The target is a cysteine proteinase inhibitor 8-like protein from Cucurbita: MSSVPGGPVPVDPNDPHVRDIGEWAVKEHNKQSGDSLKFLEVVSGSKQIVSGVLYKLVLLVDVGANHHRKYEAKVLEQPWEEPPRKLESFHILLQE

The starting binder is a nanobody, numbered sequentially along its chain: QVQLVESGGGLVQAGDSLRLSCAASGLTSSIYMMGWFRQAPGREREFVASITWYGDPIYGTDSVKGRFAISRDNAKNTMYLQMNSLKPEDTAVYYCAAATTVRGRGFNVYWGQGTQVTVSS

Predicted complex (target, then binder):
């Protein structure tokens, strides 16, 4: 099925729910890794309907001493599941 | 106060159709996702179908897909489940669920009281 609806769709980086996901992702990463990253903003992203909603976000993050880096976060939201949010991946993007 | 009210259940014969409705009221925020679950006596609650705020459906099993169709009317905050070609194994209490977003927590999930669907052979 080559034309199935539900592929990735851009999200508004300023949408309050999208920003909440981005901020949550940084906090969850810190909790899992022991890092002390600070969420600044969502730069861009997309969402895809799977057995929930999979968000793929590019985040601007303060890595300390006001040094800003971009990270990519994948967050799965499944409202009926526990936990309803899962951090699927979180990694730094290389600066050009 | 948030309330979900199911309707449309009843007693039917195998092969019949039913349309369930779930009307949501008392909401202060948008409904991120709505869904249908069912529970037969002595069994665990089972996911049937859900629908995103964009209208994209998600079905639980292949036996439901193709026979059941989920839809929503955003103007009425109402979700529907069209159930066709009903079988005795579809007999259950059908529950409506809705999820609203909560900053930092993800979601509040609300449940209806359920509507009985009975399919006789």

The site spans a target helix bearing His17, Asp20, Glu23, Trp24 and Lys27, strands bearing Lys47, Ile49, Glu77 and Arg85, and a loop containing Pro79, Trp80 and Pro84. All structures and effects on binding are computed, and none has been measured. Each variant is compared with its parent, the best design so far. Substituted residues are always the binder's, and their contact partners the target's.

## Variant 1

M33T, T52M, Y54E and F107I span all three CDRs. Met33 rests on Pro79 and Trp80, Tyr54 on Lys47, and Phe107 on His17, Glu77, Pro79 and Pro84, while Thr52 has no stable partner. The predicted outcome is a loss of affinity. The complex cannot be modeled reliably, perhaps because smaller side chains cover the Pro79 region poorly.

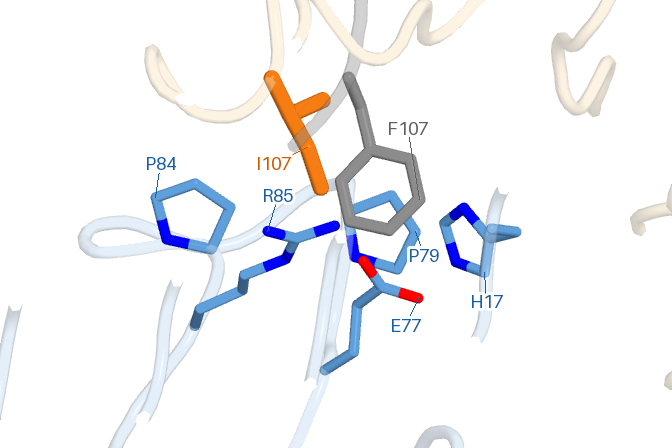
F107I near target His17, Glu77 and Pro79, with the old side chain gray, the new one orange and target residues blue. Dashes in these pictures mark polar contacts in a single prediction; the text follows the consensus of the predictions, so the two can differ.

## Variant 2

Next come Y32K, A98G, F107L and V109I. Tyr32 in CDR1 lies against His17 and Pro79 and hydrogen-bonds to Glu77, and Phe107 shares those partners. Val109 contacts Trp80, which Ala98 only grazes. Together the substitutions are predicted to impair binding severely. No dependable pose emerges; removing both aromatic rings from around Pro79 is a plausible cause.

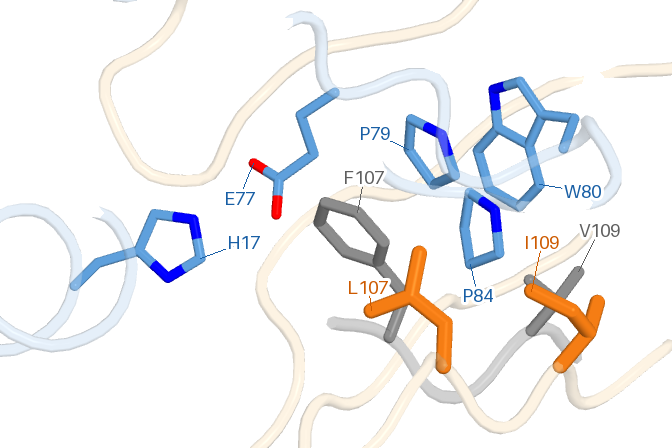
F107L and V109I with target His17, Pro79 and Trp80.

## Variant 3

V102I and F107Y alter CDR3, where Val102 brushes Asp20 and Phe107 lies against Glu77 and the prolines. With these introduced, predicted affinity rises, and this becomes the parent. Tyr107 keeps the proline packing and hydrogen-bonds to Glu77 and Arg85, while Ile102 has no steady contact. The added hydroxyl probably explains the gain, which comes even though binder Thr101 leaves His17 and binder Arg103 loses its salt bridge to Glu23.

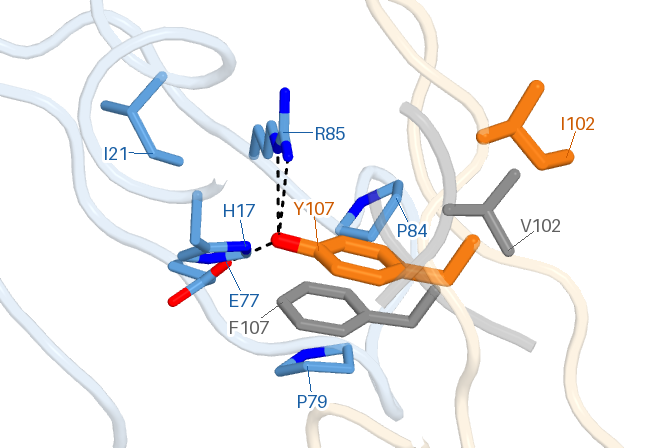
F107Y and V102I with target Glu77, Pro79, Pro84 and Arg85.

## Variant 4

Y32F accompanies Y54R, D56K and I58A in CDR2. In this parent, Tyr32 hydrogen-bonds to Tyr55 and Glu77, Tyr54 hydrogen-bonds to Asp15, Asp56 pairs with Lys47, and Ile58 contacts Ser51 and Gly52. The prediction is a large loss of affinity. The pose is uncertain, but deleting the Tyr32 hydroxyl and bringing positive charge toward target Lys47 could both contribute.

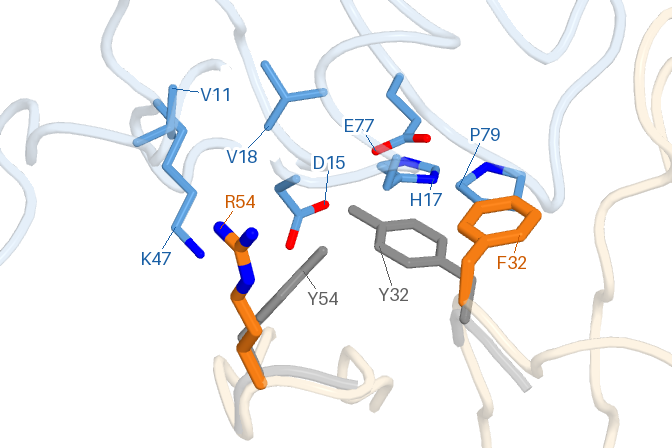
Y32F and Y54R laid onto the parent's pose, near target Asp15, Lys47 and Glu77.

## Variant 5

G104L adds a side chain to a CDR3 glycine whose backbone hydrogen-bonds to Asp20. In this binder it is predicted to improve binding, and it is carried forward. Leu104 retains the backbone bond and settles against Glu23, Trp24 and Lys27, and the salt bridge from binder Arg103 to Glu23 returns. The leucine likely helps by covering nonpolar helix surface that glycine cannot reach.

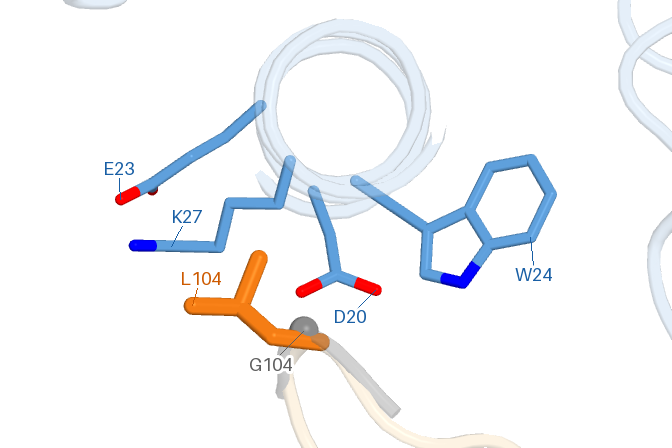
G104L with target Asp20, Glu23, Trp24 and Lys27.

## Variant 6

This variant combines P57I, Y59L, R105E and V109I. Pro57 skims Ile49, Tyr59 has no stable partner, Arg105 grazes Trp24, and Val109 meets Trp80. Modeled affinity rises, making this the parent. Glu105 forms a salt bridge with Lys27, while the other new side chains behave much like the old. Binder Leu104 trades packing on Lys27 for a backbone hydrogen bond to it, and binder Tyr54 reaches His17. The charge reversal is an attractive explanation, though it is not isolated.

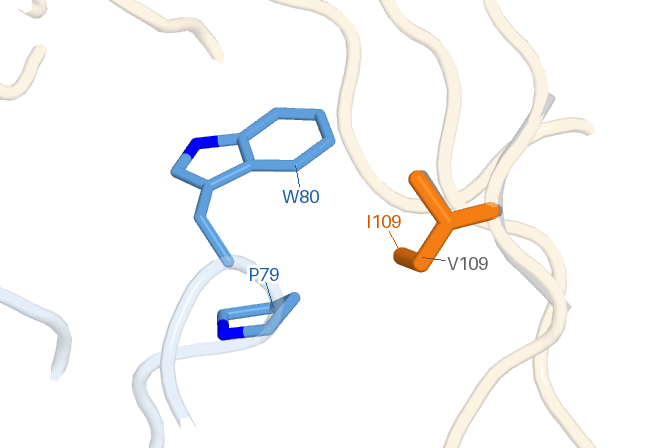
V109I beside target Pro79 and Trp80.

## Variant 7

Y107F and I109V restore starting residues, replacing the tyrosine bonded to Glu77 and Arg85 and the isoleucine against Trp80. The computed outcome is weaker binding. Both replacements still pack, but the hydroxyl's bonds vanish, as do neighboring contacts with Glu77, His17 and Lys27. This supports a role for the hydroxyl, although the smaller valine may also matter.

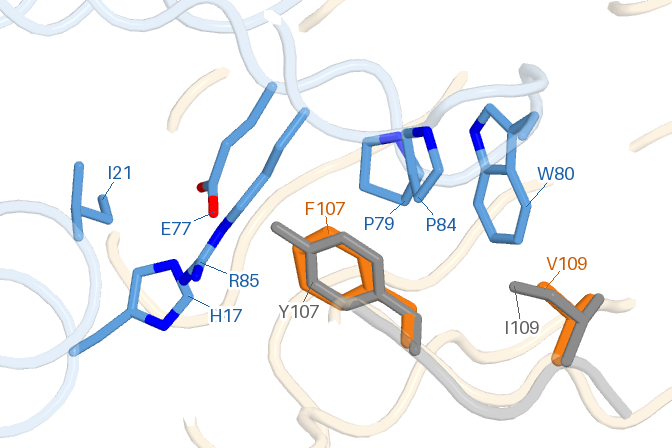
Y107F and I109V with target Glu77, Trp80 and Arg85.

## Variant 8

Here the substitutions are Y32Q, S50E, R103S and G106S. Tyr32 bonds to Tyr55 and Glu77, Ser50 contacts Trp80, Arg103 pairs with Glu23, and Gly106 brushes Pro84. The set is predicted to impair binding sharply. No trustworthy pose results. Losing the tyrosine ring and placing a charge against target Trp80 are both suspects.

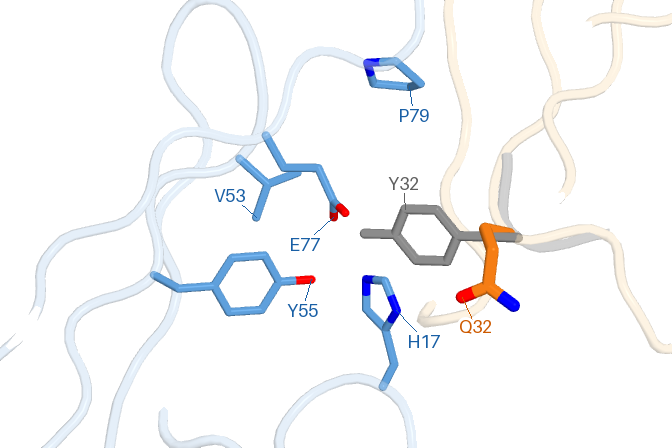
Y32Q with target His17, Tyr55, Glu77 and Pro79.

## Variant 9

Y32D and R103T replace the ring beside Glu77 and Pro79 and the arginine paired with Glu23. With both introduced, predicted affinity falls steeply. The model gives no reliable placement. Aspartate would lack the ring's packing and might repel Glu77, while threonine cannot form the salt bridge.

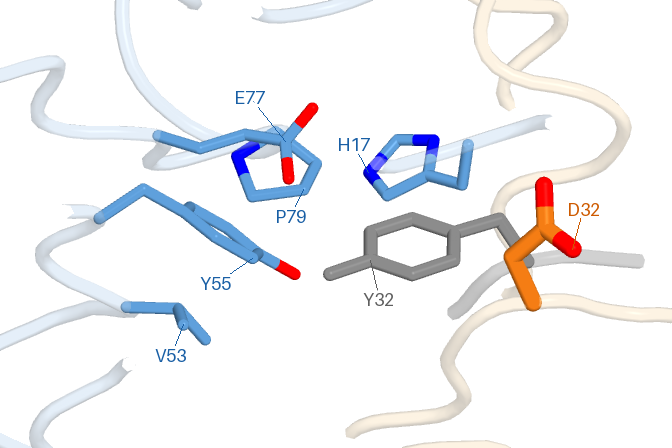
Y32D with target Tyr55, Glu77 and Pro79.

## Variant 10

S50N and A98K enlarge residues near Trp80, which Ser50 packs against and Ala98 just reaches. The prediction is a large drop in affinity. Asn50 gains a hydrogen bond to Trp80 and Lys98 remains marginal, but the binder's Phe47 loses Trp80 and its Asp56 loses packing on Lys47. The new bond apparently cannot repay the disturbed fit.

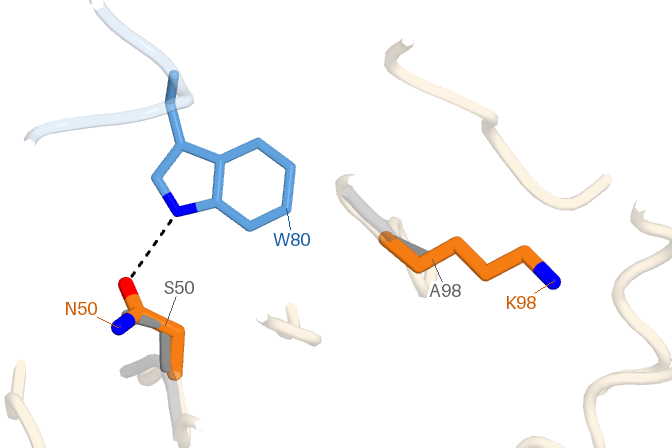
S50N and A98K around target Trp80.

## Variant 11

D56W and R103L put hydrophobic residues in place of those paired with Lys47 and Glu23. They are expected to impair binding greatly. The pose is unresolved, but neither replacement can form a salt bridge, which may account for the loss.

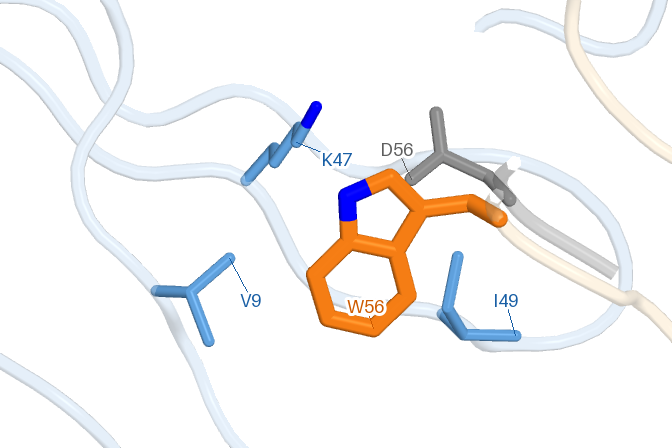
D56W near target Lys47 and Ile49.

## Variant 12

G35Q and R103F change a CDR1 glycine at the fringe of Trp80 and the arginine facing Glu23. Computed affinity falls a long way. With no credible pose, I can only suggest that glutamine crowds the tryptophan while phenylalanine suits the acidic helix face poorly.

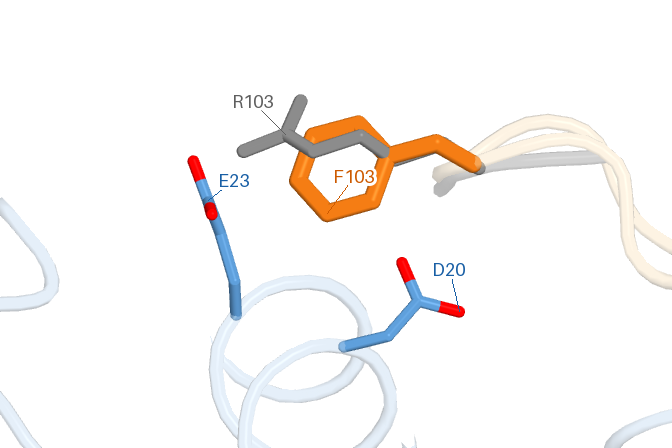
R103F near target Asp20 and Glu23.

## Variant 13

L59F, A99D, L104D and G106R come together. Leu59 has no steady partner, Ala99 contacts Trp80, Leu104 lies on Glu23 and Trp24, and Gly106 skims Pro84. The predicted outcome is much weaker binding. The binder's placement is uncertain, but aspartates would put charge against Trp80 and beside the acidic Asp20 and Glu23, probably at a cost.

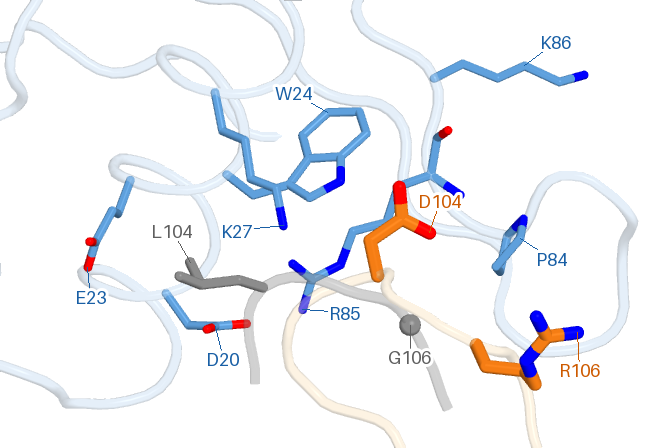
L104D and G106R laid onto the parent's pose, near target Asp20, Glu23, Trp24 and Pro84.

## Variant 14

A98L and R103I replace an alanine grazing Trp80 and the partner of Glu23. In this binder they are predicted to impair binding strongly. Leu98 adds no real packing, Ile103 only brushes Asp20, and binder Leu104 loses its backbone bond to Lys27. A looser hold on the helix seems likely, though the leucine at 98 may share responsibility.

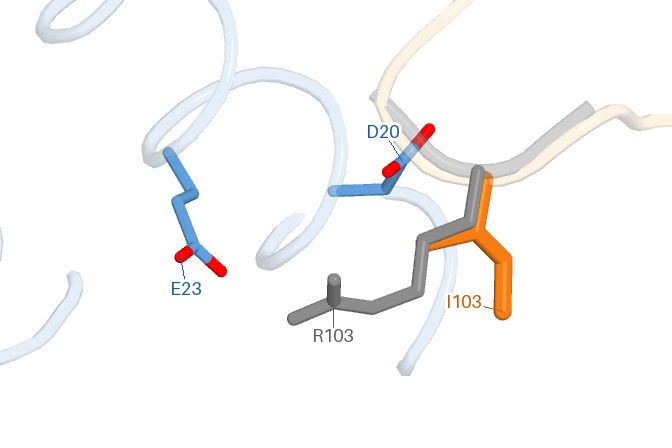
R103I with target Asp20 and Glu23.

## Variant 15

I57P and Y107F revert a residue skimming Ile49 and the tyrosine bonded to Glu77 and Arg85. With these introduced, modeled affinity drops sharply. Phe107 again packs without hydrogen bonding, and the binder's Tyr32, Tyr54 and Asp56 lose packing contacts. Pro57 still skims Ile49, so its own contacts do not explain why this loss exceeds that of variant 7.

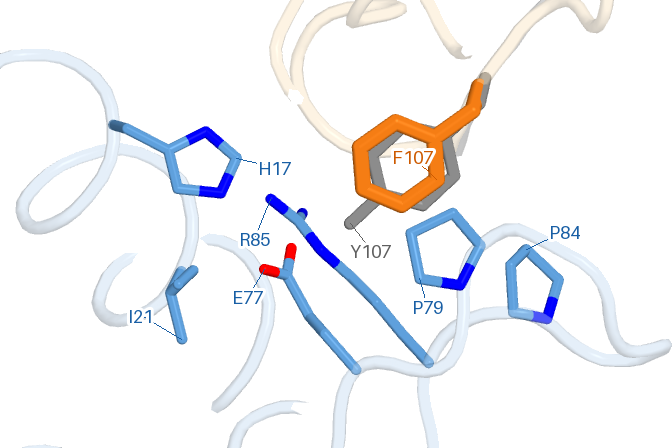
Y107F with target Glu77, Pro79, Pro84 and Arg85.

## Variant 16

G35S and Y54T alter the glycine bordering Trp80 and the tyrosine contacting Asp15 and His17. The prediction is a large loss of affinity. Ser35 now meets Trp80, but binder Phe47 and Ser50 no longer do, and Thr54 gives up the tyrosine's partners to hydrogen-bond with Lys47. Both new contacts appear to be poor trades.

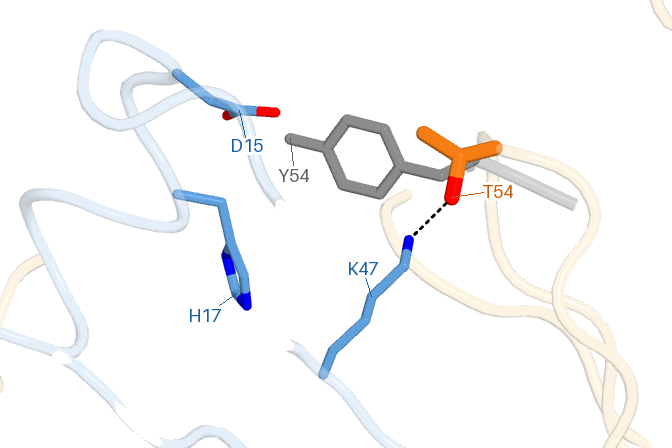
Y54T with target Asp15, His17 and Lys47.

## Variant 17

A99G removes the CDR3 methyl group that rests on Trp80. On its own, it is predicted to impair binding severely. No reliable pose remains, suggesting that the methyl completes the pocket around the tryptophan, or that glycine leaves the loop too flexible.

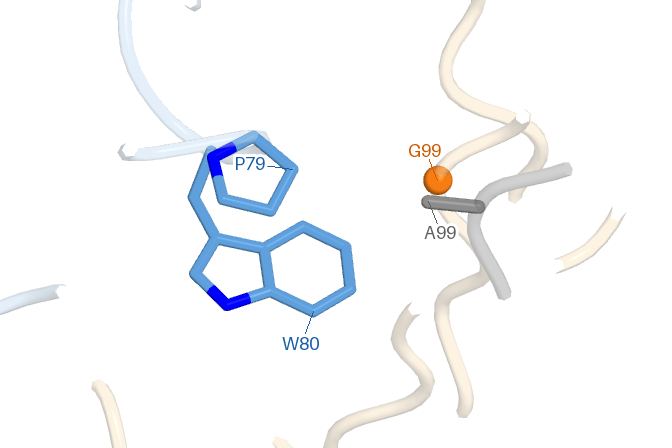
A99G beside target Pro79 and Trp80.

## Variant 18

A99R and E105M replace that same alanine and the glutamate paired with Lys27. With both introduced, predicted affinity falls steeply. The complex cannot be placed with confidence. Arginine may be too large for the space beside Trp80, and methionine forfeits the salt bridge.

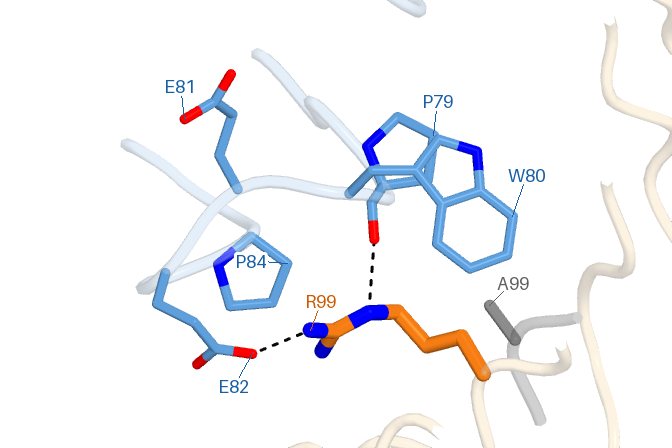
A99R near target Pro79, Trp80 and Glu81.

## What the target wants

The best design is variant 6, carrying P57I, Y59L, V102I, G104L, R105E, F107Y and V109I. Its interface is modeled confidently, and its predicted binding is far better than that of the start.

Its sequence is: QVQLVESGGGLVQAGDSLRLSCAASGLTSSIYMMGWFRQAPGREREFVASITWYGDIILGTDSVKGRFAISRDNAKNTMYLQMNSLKPEDTAVYYCAAATTIRLEGYNIYWGQGTQVTVSS

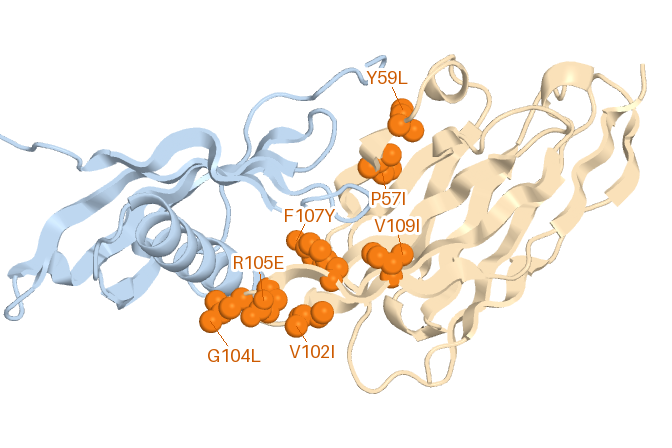
The final complex, with the target pale blue, the binder pale orange and side chains that differ from the start as orange spheres.

The predictions favor a snug, uncharged pocket for target Trp80, built from binder Met33, Phe37, Phe47, Ser50, Ala97, Ala99 and Ile109. Position 99 seems to need alanine's small side chain. Around target Glu77 and Pro79, they favor tyrosines at 32 and 107, which supply both ring packing and hydrogen bonds. Along the helix, they favor Leu104 against target Trp24, flanked by Arg103 and Glu105 opposite Glu23 and Lys27. In CDR2, Tyr54 serves target Asp15 and His17, and Asp56 complements Lys47.

The predictions argue against enlarging binder positions 35, 50 and 98, removing the tyrosines' rings or hydroxyls, and giving up the complementary charges. Only G104L and A99G are tested alone, so the other preferences are inferred from combinations.